Scientist: The target is a Cna B-type domain-containing protein from Bacillus, possibly just one domain of it, and the binder is a 63-residue minibinder.

The target sequence is TVDGTTITNTYKNTDKTEVSGKKVWDDNNAIDRPLSIKVDLLQNGKVIDTKEVSVATNWKYTFEKLRVYDANGVAYKYEVKEQPVAGYKSEVNGYDITNTKIKDDPKDPST

The starting design is NLYSKKEKKKMISRYRTMSKFLNEMADKLEKDPDDEEGKENFKKLIALYIKIKARLLKALASQ

Computed backbone of the complex, before any changes:
Amino acid sequence: TVDGTTITNTYKNTDKTEVSGKKVWDDNNAIDRPLSIKVDLLQNGKVIDTKEVSVATNWKYTFEKLRVYDANGVAYKYEVKEQPVAGYKSEVNGYDITNTKIKDDPKDPST
Amino acid sequence: NLYSKKEKKKMISRYRTMSKFLNEMADKLEKDPDDEEGKENFKKLIALYIKIKARLLKALASQ
Repeated sequence: TVDGTTITNTYKNTDKTEVSGKKVWDDNNAIDRPLSIKVDLLQNGKVIDTKEVSVATNWKYTFEKLRVYDANGVAYKYEVKEQPVAGYKSEVNGYDITNTKIKDDPKDPST
Repeated sequence: NLYSKKEKKKMISRYRTMSKFLNEMADKLEKDPDDEEGKENFKKLIALYIKIKARLLKALASQ
């Protein structure tokens, strides 16, 4: 039975989710590997948070208590992106980040 | 000099940061000795530390 023309503004916009993933290094344990990296969380393409990921976090991260819906009841799109790391190509698969060493330049002991 | 002053400073800073993480991981594993993932990460950090230490010694000897 139809409830007439009443529009119920009952967004379930307090629903929460989380985004978690791991950092993998495909660099043969390179001497110049960064000791930590930063992961940006993007909500509909906008960076809304950043977390440091390191050996102290077991190369893992979690962004908790993220809203599922915007003010209009539309689901947010969440993505993650590693802040640039010199000498590495960063690839994201889901929320897992893998850095591969860029091999175009001979290693200089200055690093 | 094989290394610039800036490069030596960066290497020393990296050595200091590495030592901080080594201590943090040792503390973590003391509290949870069954953390297999932590043990594996600690081993990798130790291996990297050995390489960095050797390079720093070489850089300091070239002054």

What is the site like?

Colleague: It combines the target's loop residues N29, I31, D32, R33, L35, V55, A56 and N58 with strand residues S36, E52, S54 and K60. Every structure and binding outcome here is computed rather than measured.

Scientist: So if I introduce R14V and E37Q into the binder, does binding go down?

Colleague: Yes, it is predicted to drop. The first helix loses a positive charge and the second a negative one. Neither this mutant nor the start can be placed reliably on the target, so contacts offer no explanation. The start remains the running best.

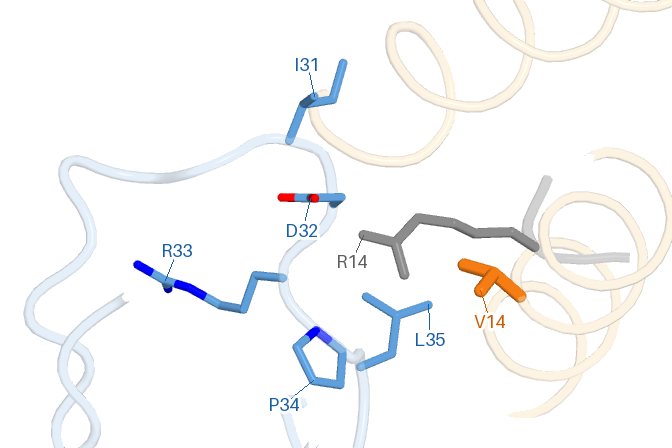
R14V near target I31, D32 and L35, with the old side chain gray, the new one orange and target residues blue. Only one of the repeated predictions is pictured each time, with dashes for its possible hydrogen bonds; a bond that most other predictions lack is treated as absent in the text.

Scientist: How does R55H compare with the running best in affinity?

Colleague: Its predicted affinity matches closely. This puts a shorter, mostly neutral ring on the binder's second helix, but the binding geometry stays uncertain, and the change is not kept.

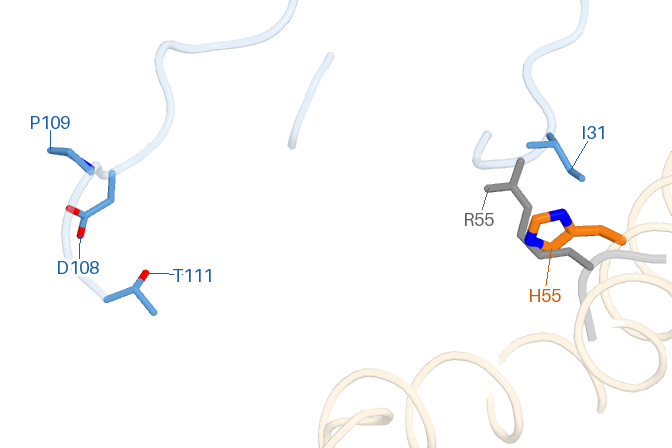
R55H with target I31, D108, P109 and T111.

Scientist: Is R14H with E37Q harmful or helpful?

Colleague: Harmful, by the prediction. The same charges go as in the valine mutant, again without a dependable pose. Since E37Q is in both, I can't yet blame binder position 14.

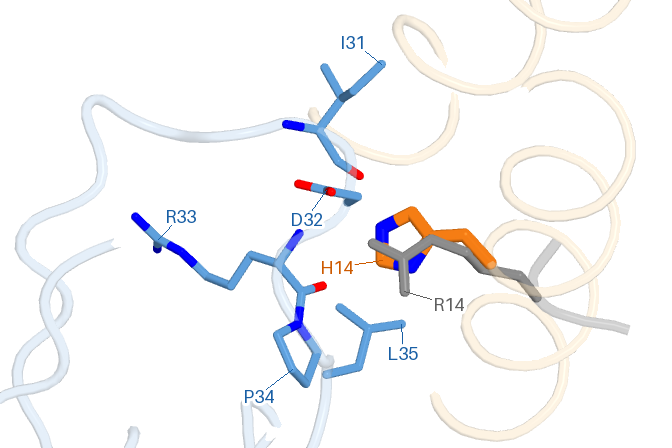
R14H beside target residues I31 through L35.

Scientist: Identify the impact of R14W on binding strength.

Colleague: Predicted strength decreases. Here the change stands alone, so a bulky aromatic appears to serve this position less well than flexible, polar arginine. With the placement unresolved, I can't name a lost contact. R14 stays.

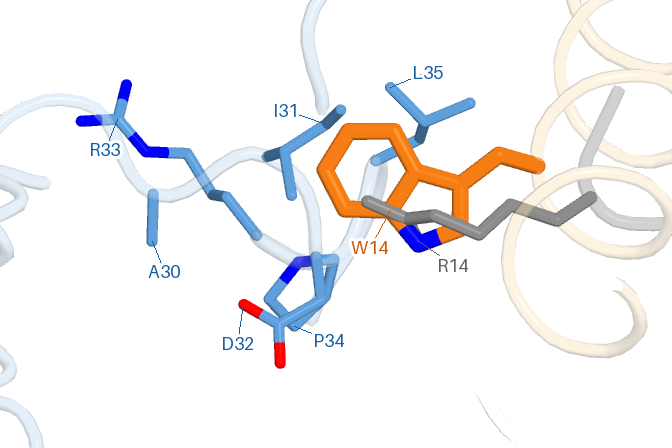
R14W beside target residues A30 through L35.

Scientist: Can you tell me whether R55K damages the interface?

Colleague: No, predicted binding holds. Lysine keeps the charge and histidine largely removes it, yet neither improves the design or settles its position. We still have the starting sequence.

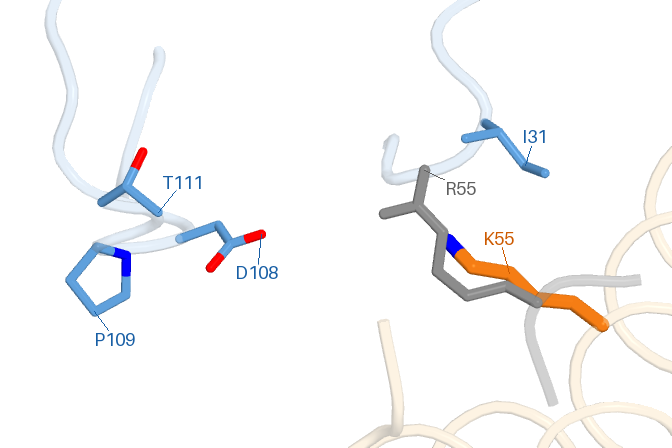
R55K with target I31, D108, P109 and T111.

Scientist: If I introduce L48V and K51R, does binding go down?

Colleague: No, it is predicted to go up, and a well-defined complex emerges. On the binder's second helix, V48 and R51 both rest against target I31, and R51 hydrogen-bonds to the backbone of target N29. Arginine reaches farther than lysine and offers more hydrogen-bond donors, which may suit an exposed loop backbone. The changes arrive together, so neither gets sole credit. This becomes the running best.

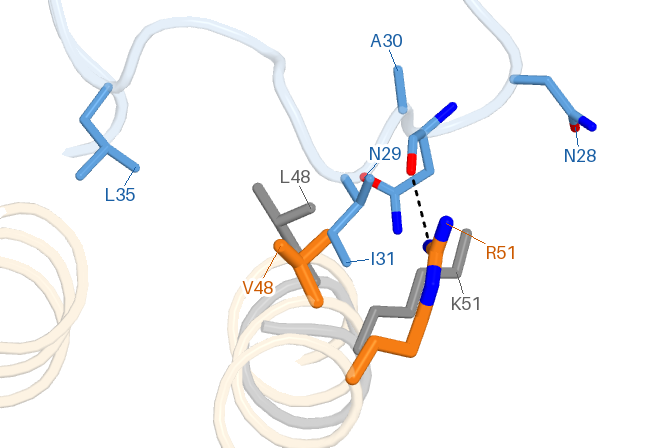
L48V and K51R with target N29, I31 and L35.

Scientist: How does the affinity of L45N compare with that?

Colleague: It is predicted to outperform the running best, so we keep it. Both leucine and asparagine lie against target V55, and the differences appear elsewhere. Binder F21 gains contact with target S36 and E52, and binder M25 with target A56. Meanwhile, binder D35 and N41 lose hydrogen bonds to target N58, and the backbone of binder K44 loses one to target N29. The smaller side chain may let the helices settle differently, bringing the first closer to the target.

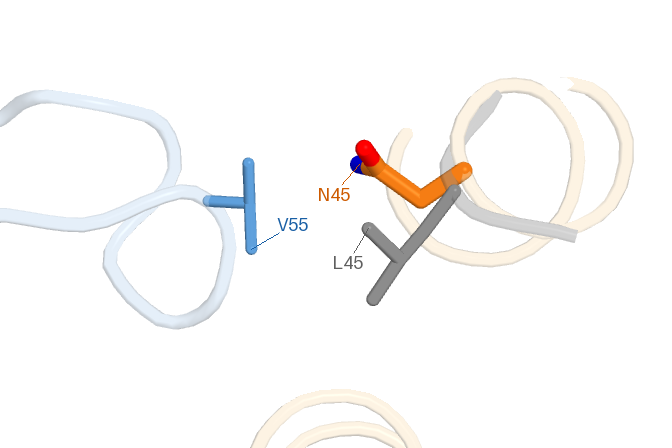
L45N next to target V55, with the old binder superimposed on the new pose.

Scientist: Is R14Q with S19Q harmful or helpful?

Colleague: Helpful, the prediction says, and both carry forward. Binder R14 hydrogen-bonds to the backbone of target I31 and R33 and leans on D32 and L35, whereas Q14 retains only the bond to I31. Binder position 19 makes no lasting contact with either side chain. Elsewhere, binder R51 regains its bond to the target N29 backbone, and binder F21 leaves target E52. A more compact donor at 14 might help the loop fit, but the contacts don't clearly explain the gain, and S19Q may contribute.

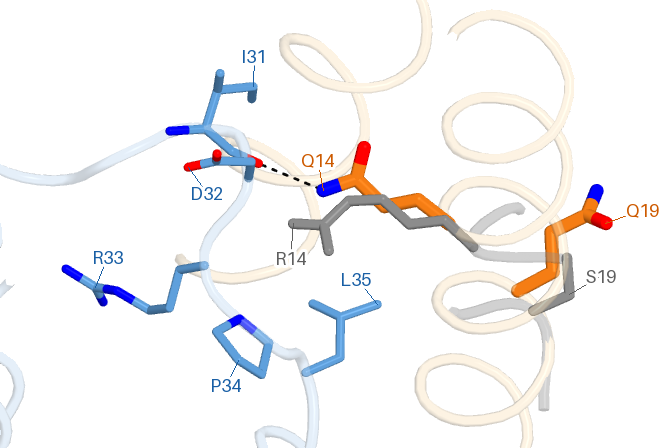
R14Q and S19Q, with target residues I31 through L35.

Scientist: Identify the impact of R51L with R55Q.

Colleague: Predicted binding strength falls sharply. In the running best, both binder arginines lie against target I31, and R51 bonds to the N29 backbone. The mutant has no trustworthy pose. Leucine's side chain can't donate that hydrogen bond, a plausible cause. Position 55 tolerated substitutions earlier, but in a design that wasn't convincingly docked, so R55Q may share the blame.

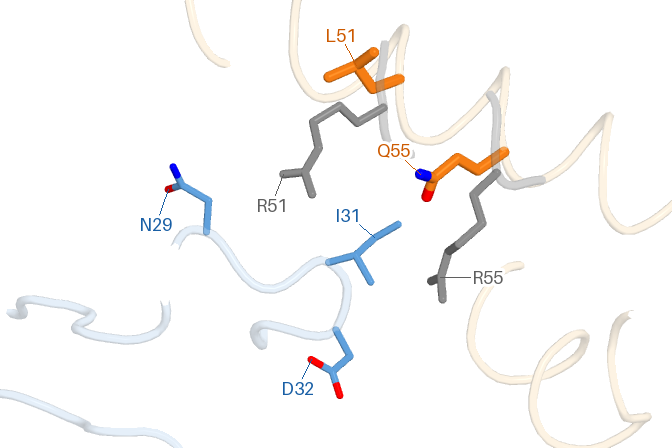
R51L and R55Q with target N29, I31 and D32.

Scientist: Would F21A with R51K damage the interface?

Colleague: Yes, predicted binding suffers badly, and the binder's placement becomes uncertain. Binder F21 spreads across target L35, S36, S54, V55 and A56, a surface alanine is too small to cover. Lysine at binder position 51 keeps the charge but may not reproduce arginine's hold on target N29 and I31. Either loss could be responsible, and neither change is kept.

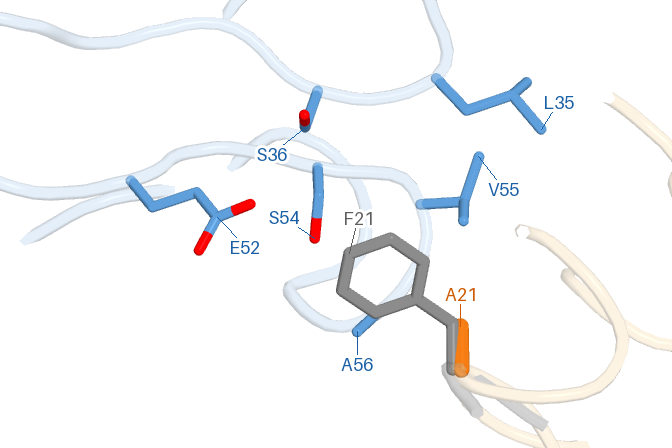
F21A with target L35, S36, E52, S54, V55 and A56.

Scientist: If I introduce V48L, restoring the original leucine, does binding go down?

Colleague: No, it goes up in the prediction, giving a new running best. By now binder V48 has no consistent contact with the target, while the longer leucine just grazes target I31 and L35. That light nonpolar contact may help, as may leucine's greater preference for helices. It also hints that K51R drove the earlier paired gain.

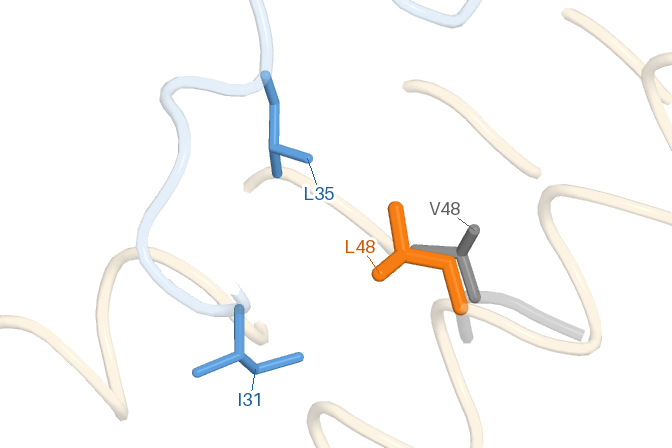
V48L beside target I31 and L35.

Scientist: How does K6A with Y15E compare in affinity?

Colleague: It is predicted to match the running best closely, and is not adopted. Neither position on the binder's first helix engages the target, before or after. Binder K28 does lose its hydrogen bond to the backbone of target A56, which suggests that bond is dispensable here.

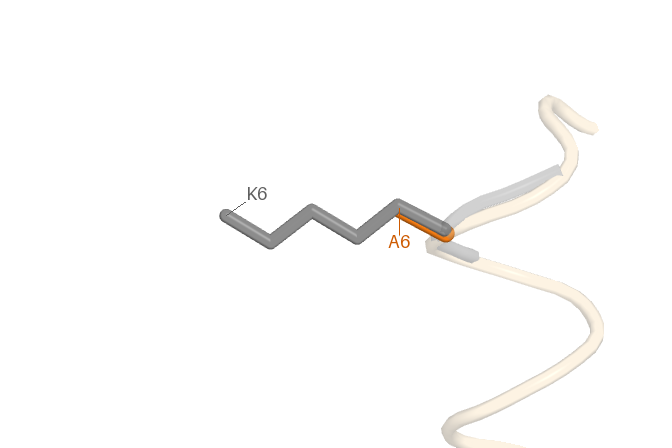
K6A, with no target residue near enough to draw.

Scientist: Is F21Y with E37Q harmful or helpful?

Colleague: Harmful, as modelled. Binder Y21 covers the same patch as phenylalanine and adds hydrogen bonds to target S36 and E52. But binder E37 has a hydrogen bond to target N58 and a salt bridge with K60, and neutral Q37 keeps neither. The bond from binder K28 to target A56 also goes, as does the contact of binder N45 with target V55. Losing the charge pair may outweigh the new bonds, or the hydroxyl may shift the binder. This mutant can't separate the two, and we keep F21 and E37.

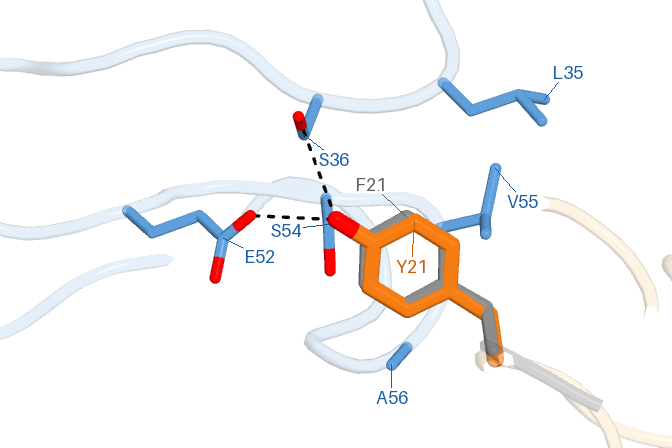
F21Y with target L35, S36, E52, S54, V55 and A56.

Scientist: What is the impact of K6A with K10R on binding strength?

Colleague: Predicted strength is essentially unaffected. Both positions sit early in the binder's first helix and stay clear of the target, so the new side chains presumably have nothing to engage. The running best stands.

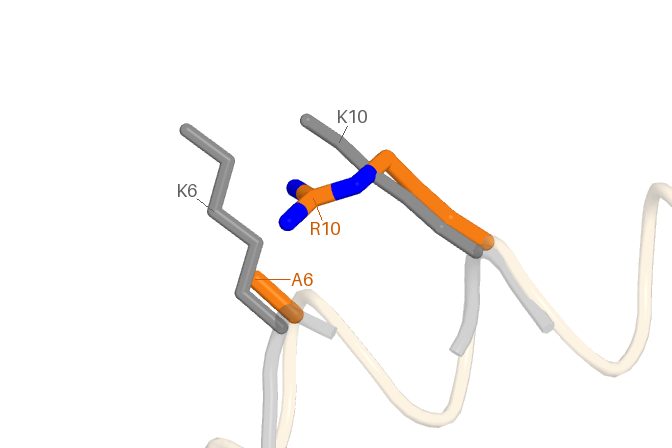
K6A and K10R, with no target residue within drawing range.

Scientist: Can you tell me whether N41M with L48Y damages the interface?

Colleague: Yes, expected binding suffers severely, and no reliable pose remains. Binder N41 hydrogen-bonds to the backbone of target V55 and sits against N58, and methionine lacks the amide for that bond. Tyrosine at binder position 48 may also crowd target I31 and L35, which leucine only brushes. I can't apportion the loss between them.

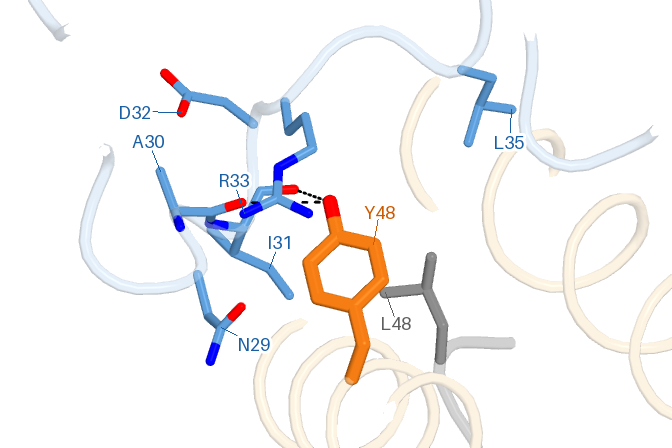
L48Y with target N29, I31, D32 and L35 among the loop residues shown.

Scientist: So if I introduce Q14S, does binding go down?

Colleague: Yes, it is predicted to drop. Binder Q14 bonds to the backbone of target I31, while serine makes only glancing contact with target L35. Serine is polar but probably too short to span the gap. Together with the valine, histidine and tryptophan mutants, this suggests a preference for a long, flexible hydrogen-bond donor. Q14 stays.

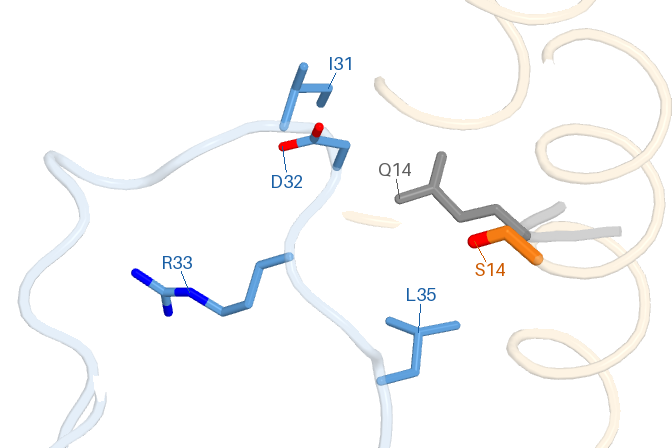
Q14S with target I31, D32, R33 and L35.

Scientist: How does E36K with Y49D compare with the running best?

Colleague: The predicted affinities are about equal, so it is not adopted. Reversing a charge and replacing an aromatic with an acid are drastic changes, but neither position on the binder's second helix has a persistent target contact in either design.

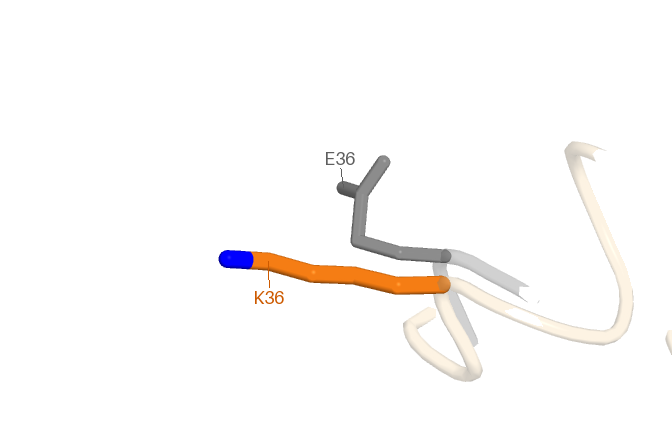
E36K, with no target residue close enough to show.

Scientist: Is E36K alone harmful or helpful?

Colleague: Neither, by the prediction, so the previous mutant probably wasn't hiding opposing effects. Binder position 36 stays off the target with either charge, although its neighbor E37 forms a salt bridge. Adjacent residues in a helix point in different directions and can have very different roles.

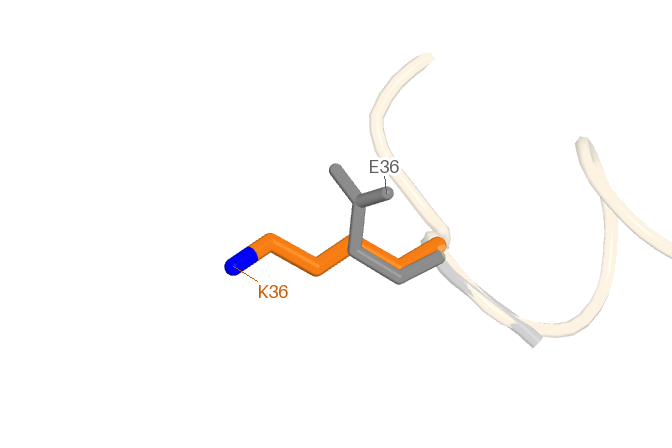
E36K on its own, with no target residue in range.

Scientist: Which design is best overall?

Colleague: The one obtained with V48L. It differs from the start by R14Q, S19Q, L45N and K51R, is predicted to bind far better, and has a confidently modelled interface.

Its sequence is NLYSKKEKKKMISQYRTMQKFLNEMADKLEKDPDDEEGKENFKKNIALYIRIKARLLKALASQ

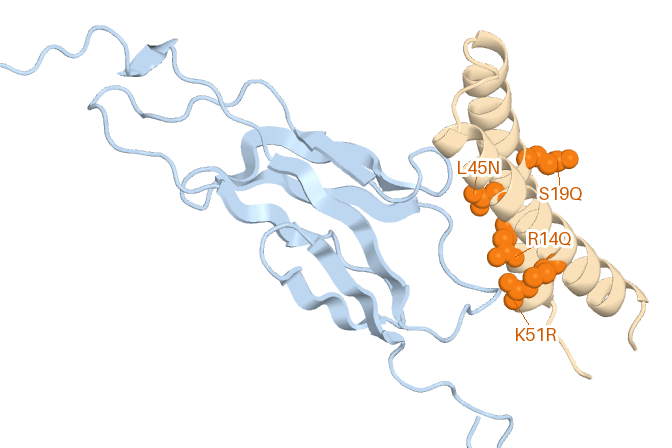
The final complex, with the target pale blue, the binder pale orange and side chains that differ from the start as orange spheres.

Scientist: What does this target want from a binder?

Colleague: The predictions favor a mostly nonpolar center with polar anchors on either side. In the center, binder F21 covers target L35, S36 and S54 through A56. Binder T17 and M18 add contact with target L35, and binder M25 with V55 and A56. Against target V55, asparagine is preferred to leucine at binder position 45.

Along the target loop containing N29 and I31, they favor long donors that reach the backbone, namely binder Q14 and R51, with binder R55 against I31 and a medium-sized leucine at 48. On the other side, they favor an acid at binder position 37 for target N58 and K60, and an amide at 41 for the V55 backbone, with binder K44 also bonding to N58.

They argue against short or bulky side chains at binder position 14. Shrinking F21, replacing R51 or N41, neutralizing E37 and enlarging L48 also look risky, though each was tested only alongside another change. The changes tried at binder positions 6, 10, 15, 36 and 49, away from the interface, make little predicted difference.